# Fitting a minibinder to the helical face of a cyclophilin-like domain

The binder covers a largely helical surface of a Cyclophilin TM1367-like domain-containing protein from Nitrososphaerota. The patch runs from an N-terminal helix with exposed aliphatic side chains, past a histidine and a proline, to a cluster of arginines.

Target sequence: MSSKDKILQSRTLSYQKIMLDVRGVSIRLHLKRHLAPRTVRRILASLPLRGHVHSLGQMVYINAEIKSSLERGRDDFSAGDIAFLPGQQCLCFIVGDYDTKKLMTPLGVMEGDISILKSLQSGDTMSIYEDTT

Starting 80-residue minibinder: NEERRRERAEELEDQLYEALYLLERFLENGPSPARRRKITRKFERLIRELDAFEGSEELEKQAAEIRRAAEELFAAFLAL

The two are predicted to dock like this:
């Protein structure tokens, strides 16, 4: 195995799997610890999380009451991305291409079909918890 | 106290992932003497701090695992 391959393989070992449940649908989330080690660690330490759903354009979010400074902030995200908005302490789930005027911490990606997120309404809640399976 | 030592072990683990990110960027953006020096200093500092780490048997075992991973990545980097 080449040195480059060893480094790339170590990257995949940094992924942390957690679950999102909403309206009876489960979505696996892959957090990438090497992108945002401190923010990911603090999210994992706060699980389980439960929150009221909010929508803004191509983004669904919950307030998470997690204090973490911006890590490797970006202002462009695509459908399937997970991000953290430090100033509002929001855990954000991106459902379409999204240019934000504020930088957000990239956290990782959602796996599989995320279409349910586009139909969520005021009054819906999410649960986020460790994947023990 | 043990709480402070646990927090320090977590910070060293964060630094391992920061170093891994720098290696990923190095592979994508290509080498330069400045990038090599930055990555070298990052790994050397991390390994020295892991060598100096003291704590409970559990925490020292955790630090040893982090050190082993750091050494493997550093060796792979030096071979580039």
């Amino acid at each position: 195995m080449s040195s480059k391959d060893k480094i790339l393989q170590s990257r995949t070992l940094s992924y942390q799997k957690i679950m999102l449940d909403v309206r009876g649908v489960s979505i696996r989330l892959h957090l990438k610890r090497h992108l945002a080690p401190r923010t990911v660690r603090r999210i994992l330490a706060s699980l389980p999380l439960r929150g009221h759903v909010h929508s803004l354009g191509q983004m669904v979010y919950i307030n998470a009451e997690i204090k973490s400074s911006l890590e490797r902030g970006r202002d462009d995200f695509s459908a399937g991305d997970i991000a953290f908005l430090p100033g509002q302490q929001c855990l954000c789930f991106i459902v379409g291409d999204y240019d934000t005027k504020k930088l957000m911490t990239p956290l990782g990606v959602m796996e599989g079909d995320i279409s349910i997120l586009k139909s969520l309404q005021s009054g819906d809640t999410m649960s986020i918890y460790e994947d023990t399976t | 106290n043990e709480e402070r030592r646990r927090e320090r072990a977590e910070e060293l683990e964060d630094q391992l992932y920061e170093a891994l990110y720098l290696l990923e960027r190095f592979l994508e953006n290509g080498p330069s003497p400045a990038r090599r020096r930055k990555i070298t200093r990052k790994f050397e500092r991390l390994i020295r701090e892991l060598d100096a780490f003291e704590g409970s048997e559990e925490l020292e075992k955790q630090a040893a695992e982090i050190r082993r991973a750091a050494e493997e990545l550093f060796a792979a980097f030096l071979a580039l």

The binder's helix 1 lies across this patch, with its acidic residues facing the target's Arg33, Arg38 and Arg41 and its leucines near the target's Ile7 and Leu8. Binder helix 3 reaches the target's Ser3. All structures here are computer models, and every effect on binding is predicted from them rather than measured.

Each variant is built on, and compared with, the best design so far, called the reference. Mutations are always in the binder.

## Helix 1 across the middle of the patch

Glu13→Gln with Leu20→Met is predicted to be harmless, but no better, so the starting design stays the reference. Gln13 gives up the salt bridge to the target's Arg33, while Met20 keeps contact with the target's Ser10 and Arg11 but leaves His34. Binder Glu10 also loses its bridge to Arg41, and binder Leu73 picks up Ser10. Some rearrangement of these contacts seems tolerable.

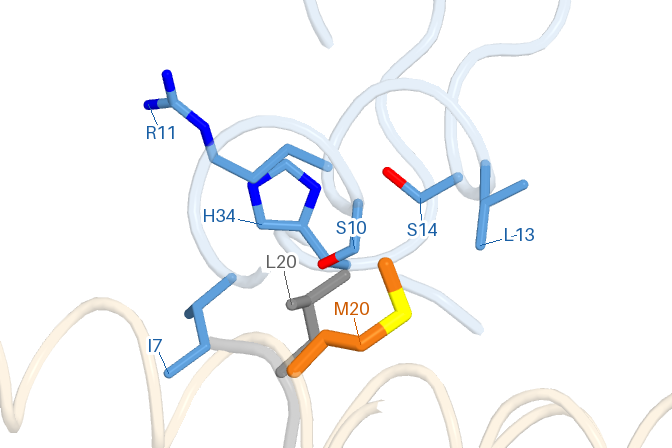
Leu20→Met near the target's Ser10, Arg11 and His34, with the old side chain gray, the new one orange and target residues blue. Only one of the repeated predictions is pictured each time, with dashes for its possible hydrogen bonds; the text follows the consensus of the predictions, so the two can differ.

Glu24→Lys gives a predicted gain and becomes the reference. Glu24 forms a salt bridge with the target's Arg11 and a hydrogen bond to His34; lysine instead rests against His34 and hydrogen-bonds to the backbone of the target's Leu8. Binder Tyr17 also gains contacts with the target's Thr12 and Leu13. The salt bridge is evidently dispensable, and a long, flexible chain may fit this spot better.

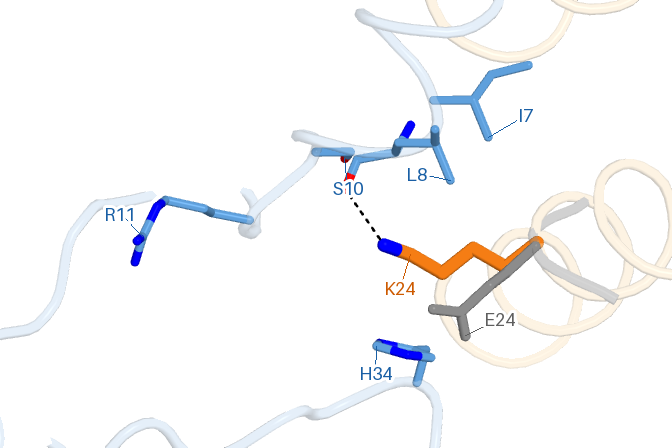
Glu24→Lys beside the target's Leu8, Arg11 and His34.

With Glu18→Trp, the modelled interface deteriorates sharply. Glu18 pairs with the target's Arg38, whereas the tryptophan variant has no reliable placement on the target. A bulky, neutral ring is probably a poor substitute for an acid next to arginines.

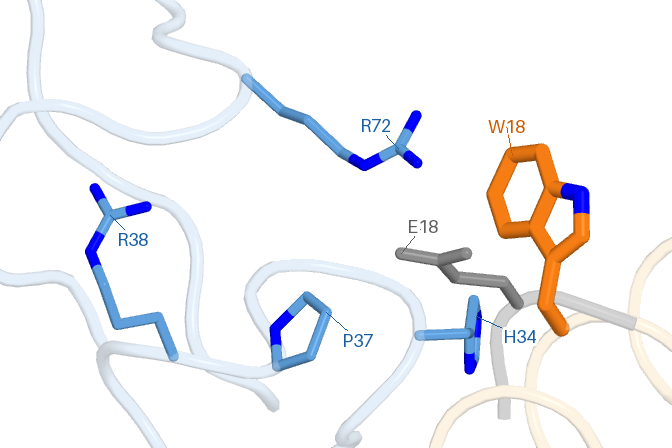
Glu18→Trp near the target's Arg38 and Arg72.

Glu18→Asp plus Leu20→Pro brings a large predicted loss. The original residues contact the target's Arg38 and His34, respectively, and the new binding arrangement is uncertain. Aspartate keeps the charge, while proline removes a backbone hydrogen bond within helix 1. That makes proline the likelier cause, though this pair cannot prove it.

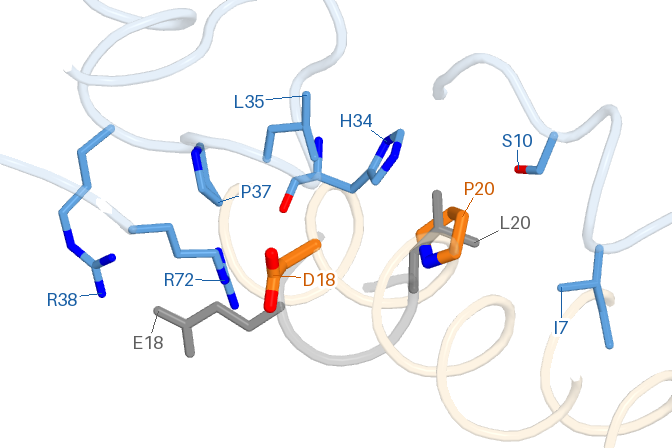
Leu20→Pro and Glu18→Asp, laid onto the earlier design's pose, near the target's His34 and Arg38.

Tyr17→Phe makes the modelled interaction weaker. Tyrosine lies against the target's Thr12, Arg33, His34 and Pro37 and hydrogen-bonds to the Leu13 backbone. Phenylalanine keeps Arg33 and Pro37 and adds Ser14, but loses the rest, and binder Lys24 loses its bond to Leu8. With Lys24 present, the hydroxyl may help hold this stretch in place.

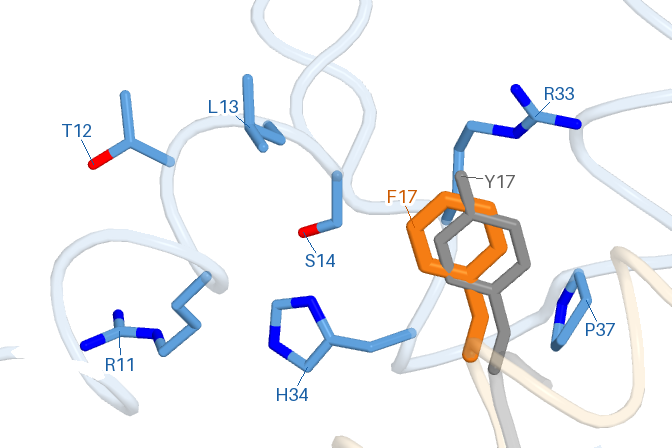
Tyr17→Phe among the target's Thr12, Leu13, Arg33 and Pro37.

## Helices 1 and 3 along the target's N-terminal helix

Leu73→Ala with Ala79→Asn is predicted to be very harmful. These helix 3 positions only graze the target's Ser10 and Ser3, and the variant cannot be placed with confidence. Such light contacts do not explain the result; Leu73 might instead support the binder's own fold.

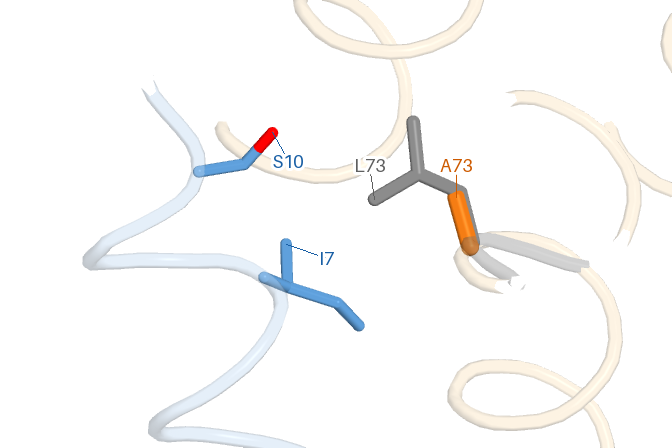
Leu73→Ala, laid onto the earlier design's pose, near the target's Ile7 and Ser10.

Combining Glu18→Gln, Leu20→Ile and Leu23→Arg makes the modelled interaction much weaker. No dependable pose replaces the old contacts with the target's Arg38, His34 and Ile7. Glutamine removes a charge, isoleucine branches close to the helix backbone, and arginine puts a charge where leucine meets a hydrophobic partner. Any of these could contribute.

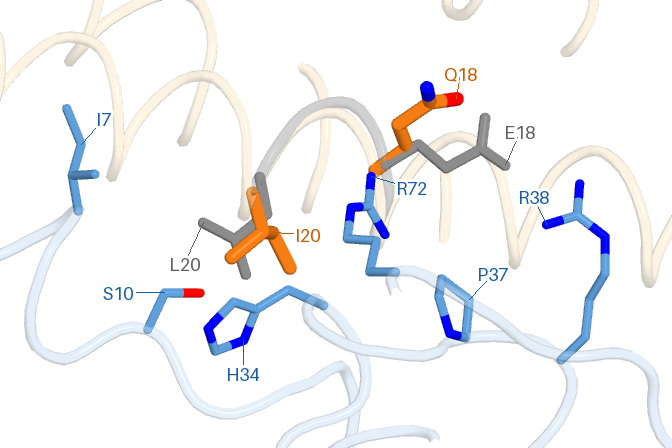
Glu18→Gln and Leu20→Ile, laid onto the earlier design's pose, near the target's Arg38 and His34.

The modelled interface deteriorates under Leu20→Val and Leu73→Gly. Leu20 sits against the target's His34 and Leu73 brushes Ser10, but how their replacements meet the target is unclear. Both are smaller and less favorable in a helix, so poorer packing and a looser fold are each plausible.

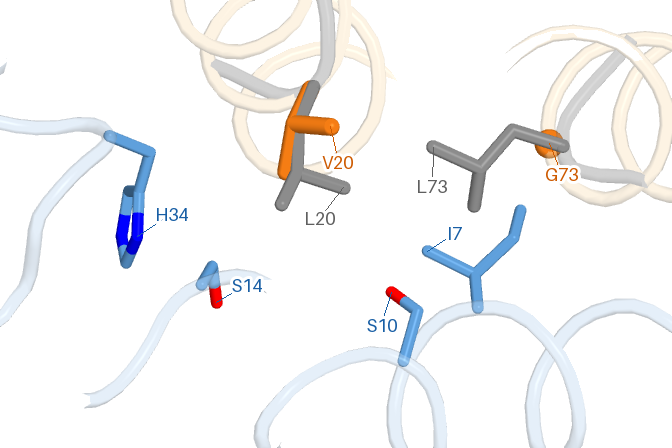
Leu20→Val and Leu73→Gly near the target's Ser10 and His34.

Leu20→Phe together with Lys24→Tyr is a predicted loss. Phe20 keeps the target's His34 and also reaches Ile7 and Leu13. Tyr24 touches Leu8 but gives up lysine's backbone hydrogen bond and its His34 contact. Two rings a helical turn apart may be too bulky here, despite the wider reach of Phe20.

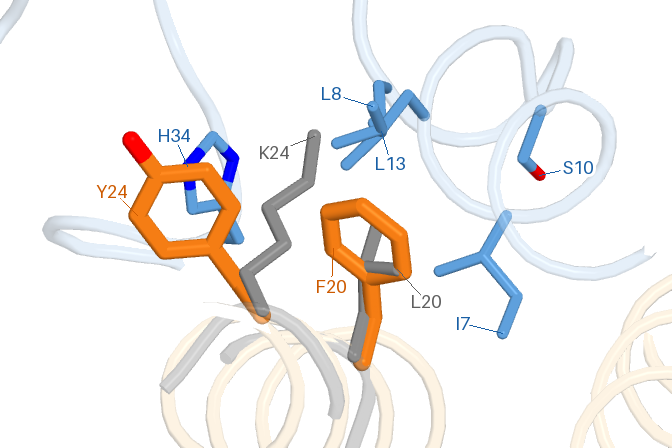
Leu20→Phe and Lys24→Tyr beside the target's Ile7, Leu8, Leu13 and His34.

For Leu16→Phe with Glu54→Arg, the predicted loss is large. Neither Leu16 in helix 1 nor Glu54 in a loop holds a lasting contact with the target, and the variant has no trustworthy pose. The contacts offer no explanation.

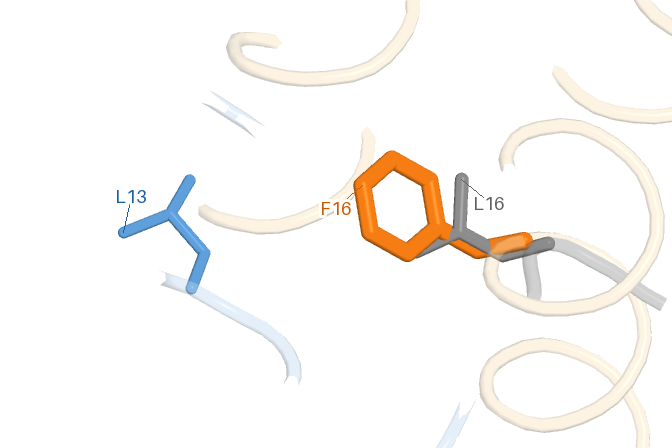
Leu16→Phe near the target's Leu13.

Ala76→Leu with Ala79→Ser makes the modelled interaction stronger, and both carry forward. Leu76 keeps alanine's contacts with the target's Ser3 and Ile7 and extends to Lys6, while Ser79 turns a glancing contact with Ser3 into a hydrogen bond. Binder Lys24 adds a bond to the target's Ser10 backbone, although binder Leu80 loosens from Ser3 and Lys4. Helix 3 may now cover the target's helix better, but the credit cannot be divided.

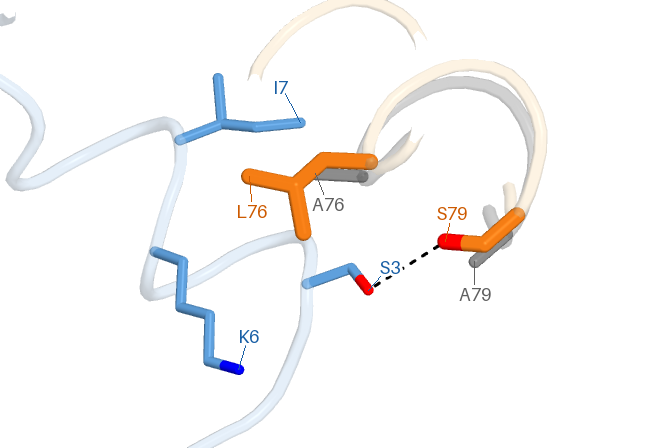
Ala76→Leu and Ala79→Ser against the target's Ser3, Lys6 and Ile7.

## The acidic, aromatic and aliphatic stretches of helix 1

Glu10→Gln, Asp14→Gln and Leu80→Phe together are predicted to be very harmful. Both acids form salt bridges with the target's Arg41, and Asp14 also lies against Pro37 and Arg38; terminal Leu80 only skims the target. The variant finds no convincing position. Neutralizing the partners of Arg41 is the likeliest cause, though it is not isolated.

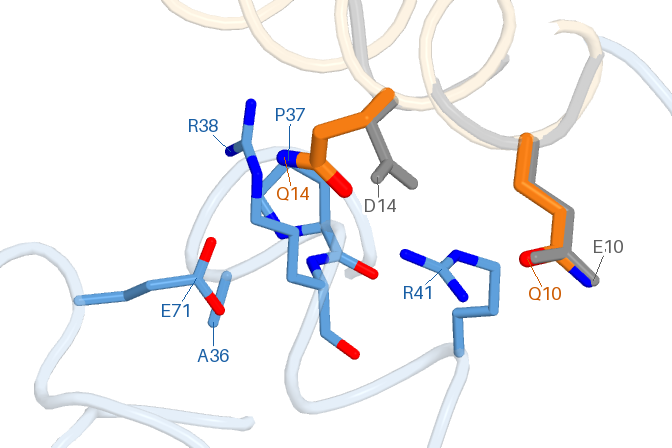
Asp14→Gln and Glu10→Gln, laid onto the earlier design's pose, near the target's Pro37, Arg38 and Arg41.

Tyr17→Phe with Leu27→Val causes a large predicted loss. In this reference, Tyr17 hydrogen-bonds to the target's Thr12; phenylalanine drops that contact and touches Leu13 and Ser14 instead. Val27 meets the same target residues as leucine, namely Lys4, Ile7 and Leu8. Binder Glu13 and Leu16 both lose Leu13, suggesting a shift along helix 1.

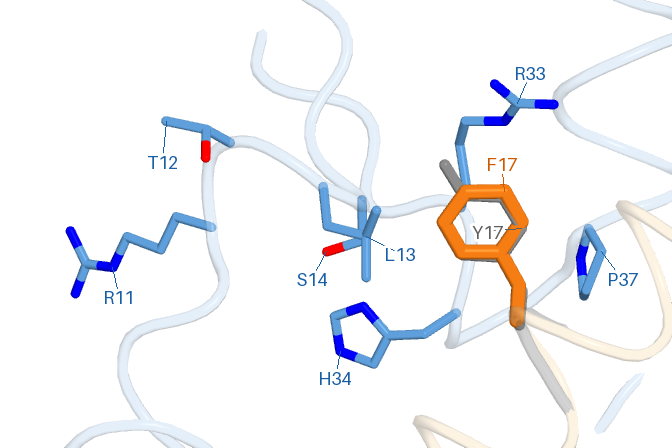
Tyr17→Phe near the target's Thr12, Leu13 and Ser14.

With Tyr17→Phe alone, the modelled interface also deteriorates greatly. The ring loses the target's Thr12 and His34, binder Glu13 and Leu16 again leave Leu13, and binder Lys24 no longer lies against Leu8. Removing the hydroxyl is therefore enough for a large predicted loss in this setting, without Val27.

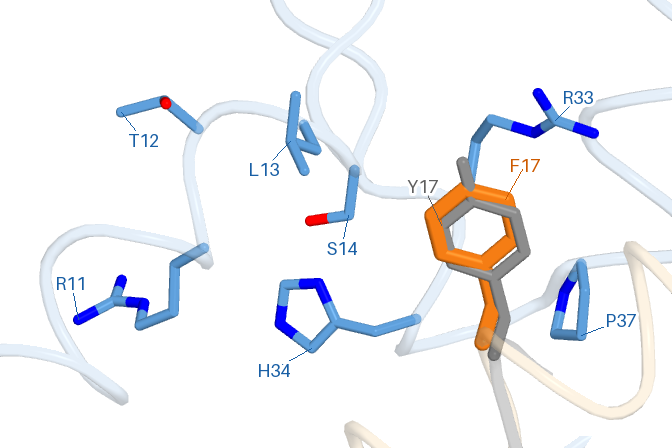
Tyr17→Phe beside the target's Thr12, Arg33, His34 and Pro37.

Glu10→Ala, Tyr21→Glu and Leu23→Phe leave the modelled interaction far weaker. Alanine cannot bridge to the target's Arg41, glutamate lacks the ring that covers His34, Leu35 and Arg72, and phenylalanine adds bulk against Ile7. With no credible pose and several regions changed at once, no single cause stands out.

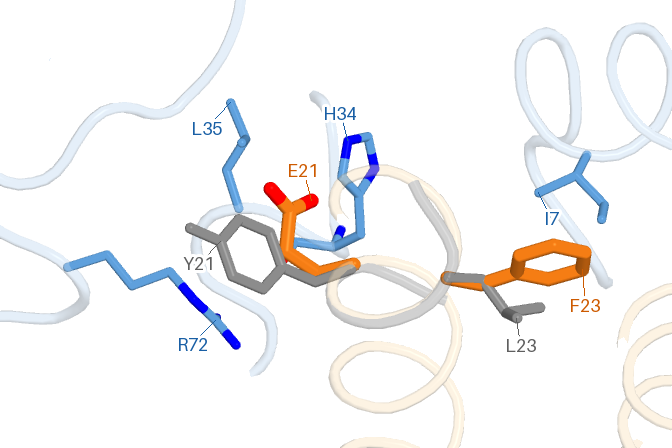
Tyr21→Glu and Leu23→Phe, laid onto the earlier design's pose, near the target's Ile7, His34, Leu35 and Arg72.

A large predicted loss follows Leu27→Phe, Glu65→Ser and Ala69→Gly. Phe27 retains the target's Lys4, Ile7 and Leu8, while the helix 3 positions lose their faint contact with Leu13. Binder Tyr17 loses its hydrogen bond to Thr12, and binder Leu20 leaves Ser10. The larger ring could displace helix 1, or serine and glycine could loosen helix 3.

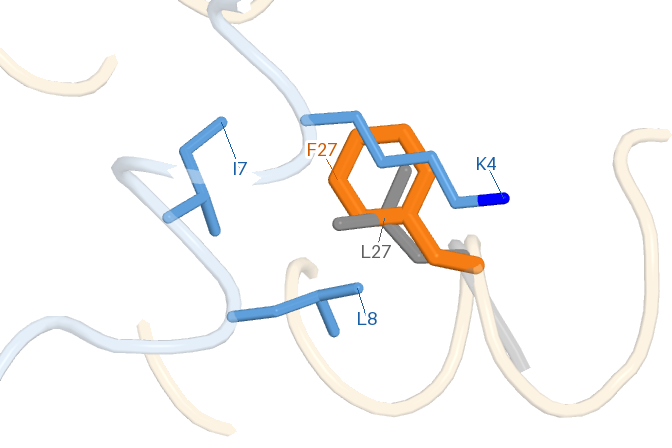
Leu27→Phe against the target's Lys4, Ile7 and Leu8.

Tyr17→Phe paired with Lys24→Leu is predicted to be helpful and becomes the reference. Phe17 lacks the Thr12 hydrogen bond but contacts the target's Leu13, Ser14, Arg33, His34 and Pro37. Leu24 trades lysine's backbone hydrogen bonds for packing against Leu8, Arg11 and His34. Since Phe17 alone fares badly on the same reference, Leu24 makes the difference. Perhaps Tyr17 and Lys24 work as a polar pair, while Phe17 and Leu24 offer a nonpolar alternative. Leucine can use the hydrocarbon stem of Arg11 without bringing a like charge near it.

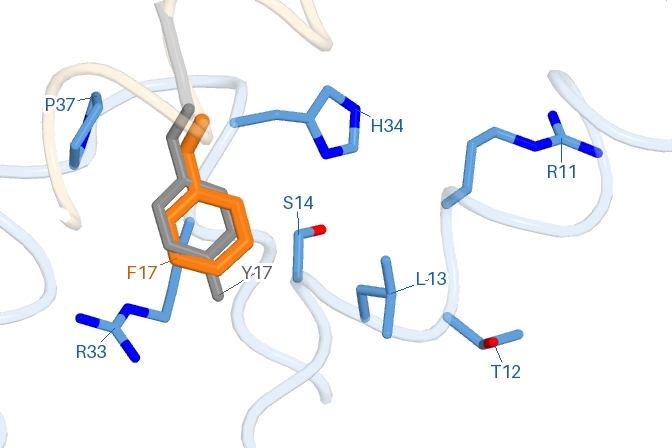
Tyr17→Phe among the target's Leu13, Ser14, Arg33, His34 and Pro37.

## Around the target's Arg72 and Ser3

The modelled interface improves with Glu18→Asp, Lys61→Arg and Leu76→Asn, and all three are kept. Asp18 holds the salt bridge to the target's Arg38 and adds one to Arg72, despite sitting near the like-charged Glu71. Position 61 has no persistent target contact either way. Asn76 touches Ser3, Lys6 and Ile7 as leucine does, though binder Ser79 loses its hydrogen bond. The added bridge is a plausible but unproven source of the gain, and the result strengthens the earlier suspicion about Pro20.

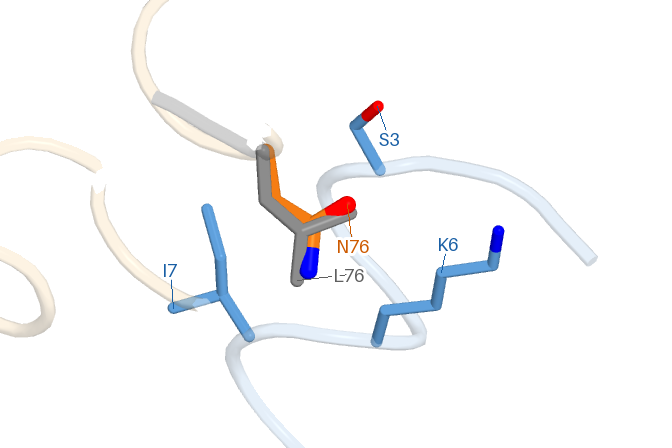
Leu76→Asn beside the target's Ser3, Lys6 and Ile7.

Tyr21→Gly is predicted to be harmful. Tyrosine covers the target's His34, Leu35 and Arg72, whereas glycine scarcely reaches His34 and Arg72. Binder Phe17 also loses His34, and a new backbone hydrogen bond between binder Asp18 and Arg72 does not compensate. The ring probably supplies packing that a bare, more flexible backbone cannot.

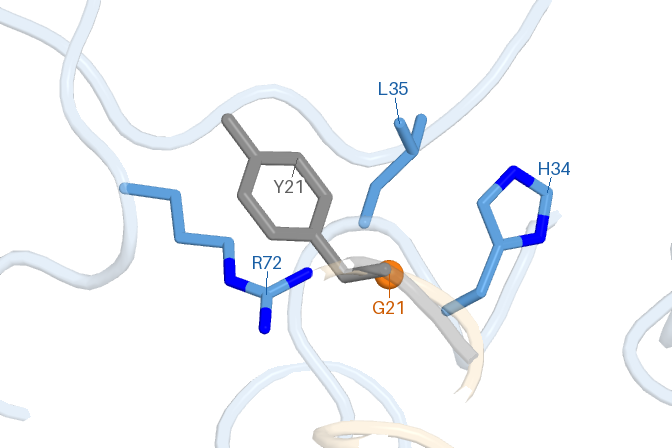
Tyr21→Gly near the target's His34, Leu35 and Arg72.

## What this surface wants from a binder

The best design carries Tyr17→Phe, Glu18→Asp, Glu24→Leu, Lys61→Arg, Ala76→Asn and Ala79→Ser. It shows a large predicted gain over the start, with a confidently modelled interface.

Its sequence: NEERRRERAEELEDQLFDALYLLLRFLENGPSPARRRKITRKFERLIRELDAFEGSEELERQAAEIRRAAEELFANFLSL

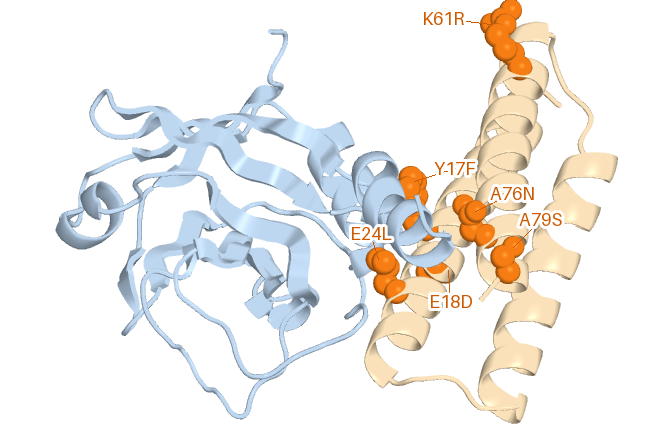
The whole final complex, with the target pale blue, the binder pale orange and side chains that differ from the start as orange spheres.

The predictions favor acids at binder positions 10 and 14 facing the target's Arg41, and at 18, where aspartate reaches both Arg38 and Arg72. The bridge from binder Glu13 to Arg33 appears less important.

In the middle, they favor aromatic rings at binder positions 17 and 21 around the target's His34. Position 17 depends on position 24: tyrosine is preferred alongside lysine, but phenylalanine with leucine does better still. Leucines at 20, 23, 24 and 27 cover the target's N-terminal helix, and methionine seems tolerable at 20. On helix 3, both leucine and asparagine at 76 reach Ser3, Lys6 and Ile7 in improved designs.

The clearest changes to avoid are tryptophan at 18, glycine at 21, and Phe17 alongside Lys24. Combined mutations also argue, less directly, against neutralizing the partners of Arg41, shrinking Leu73, adding rings to the leucine stretch, or putting proline or glycine into the binder's helices.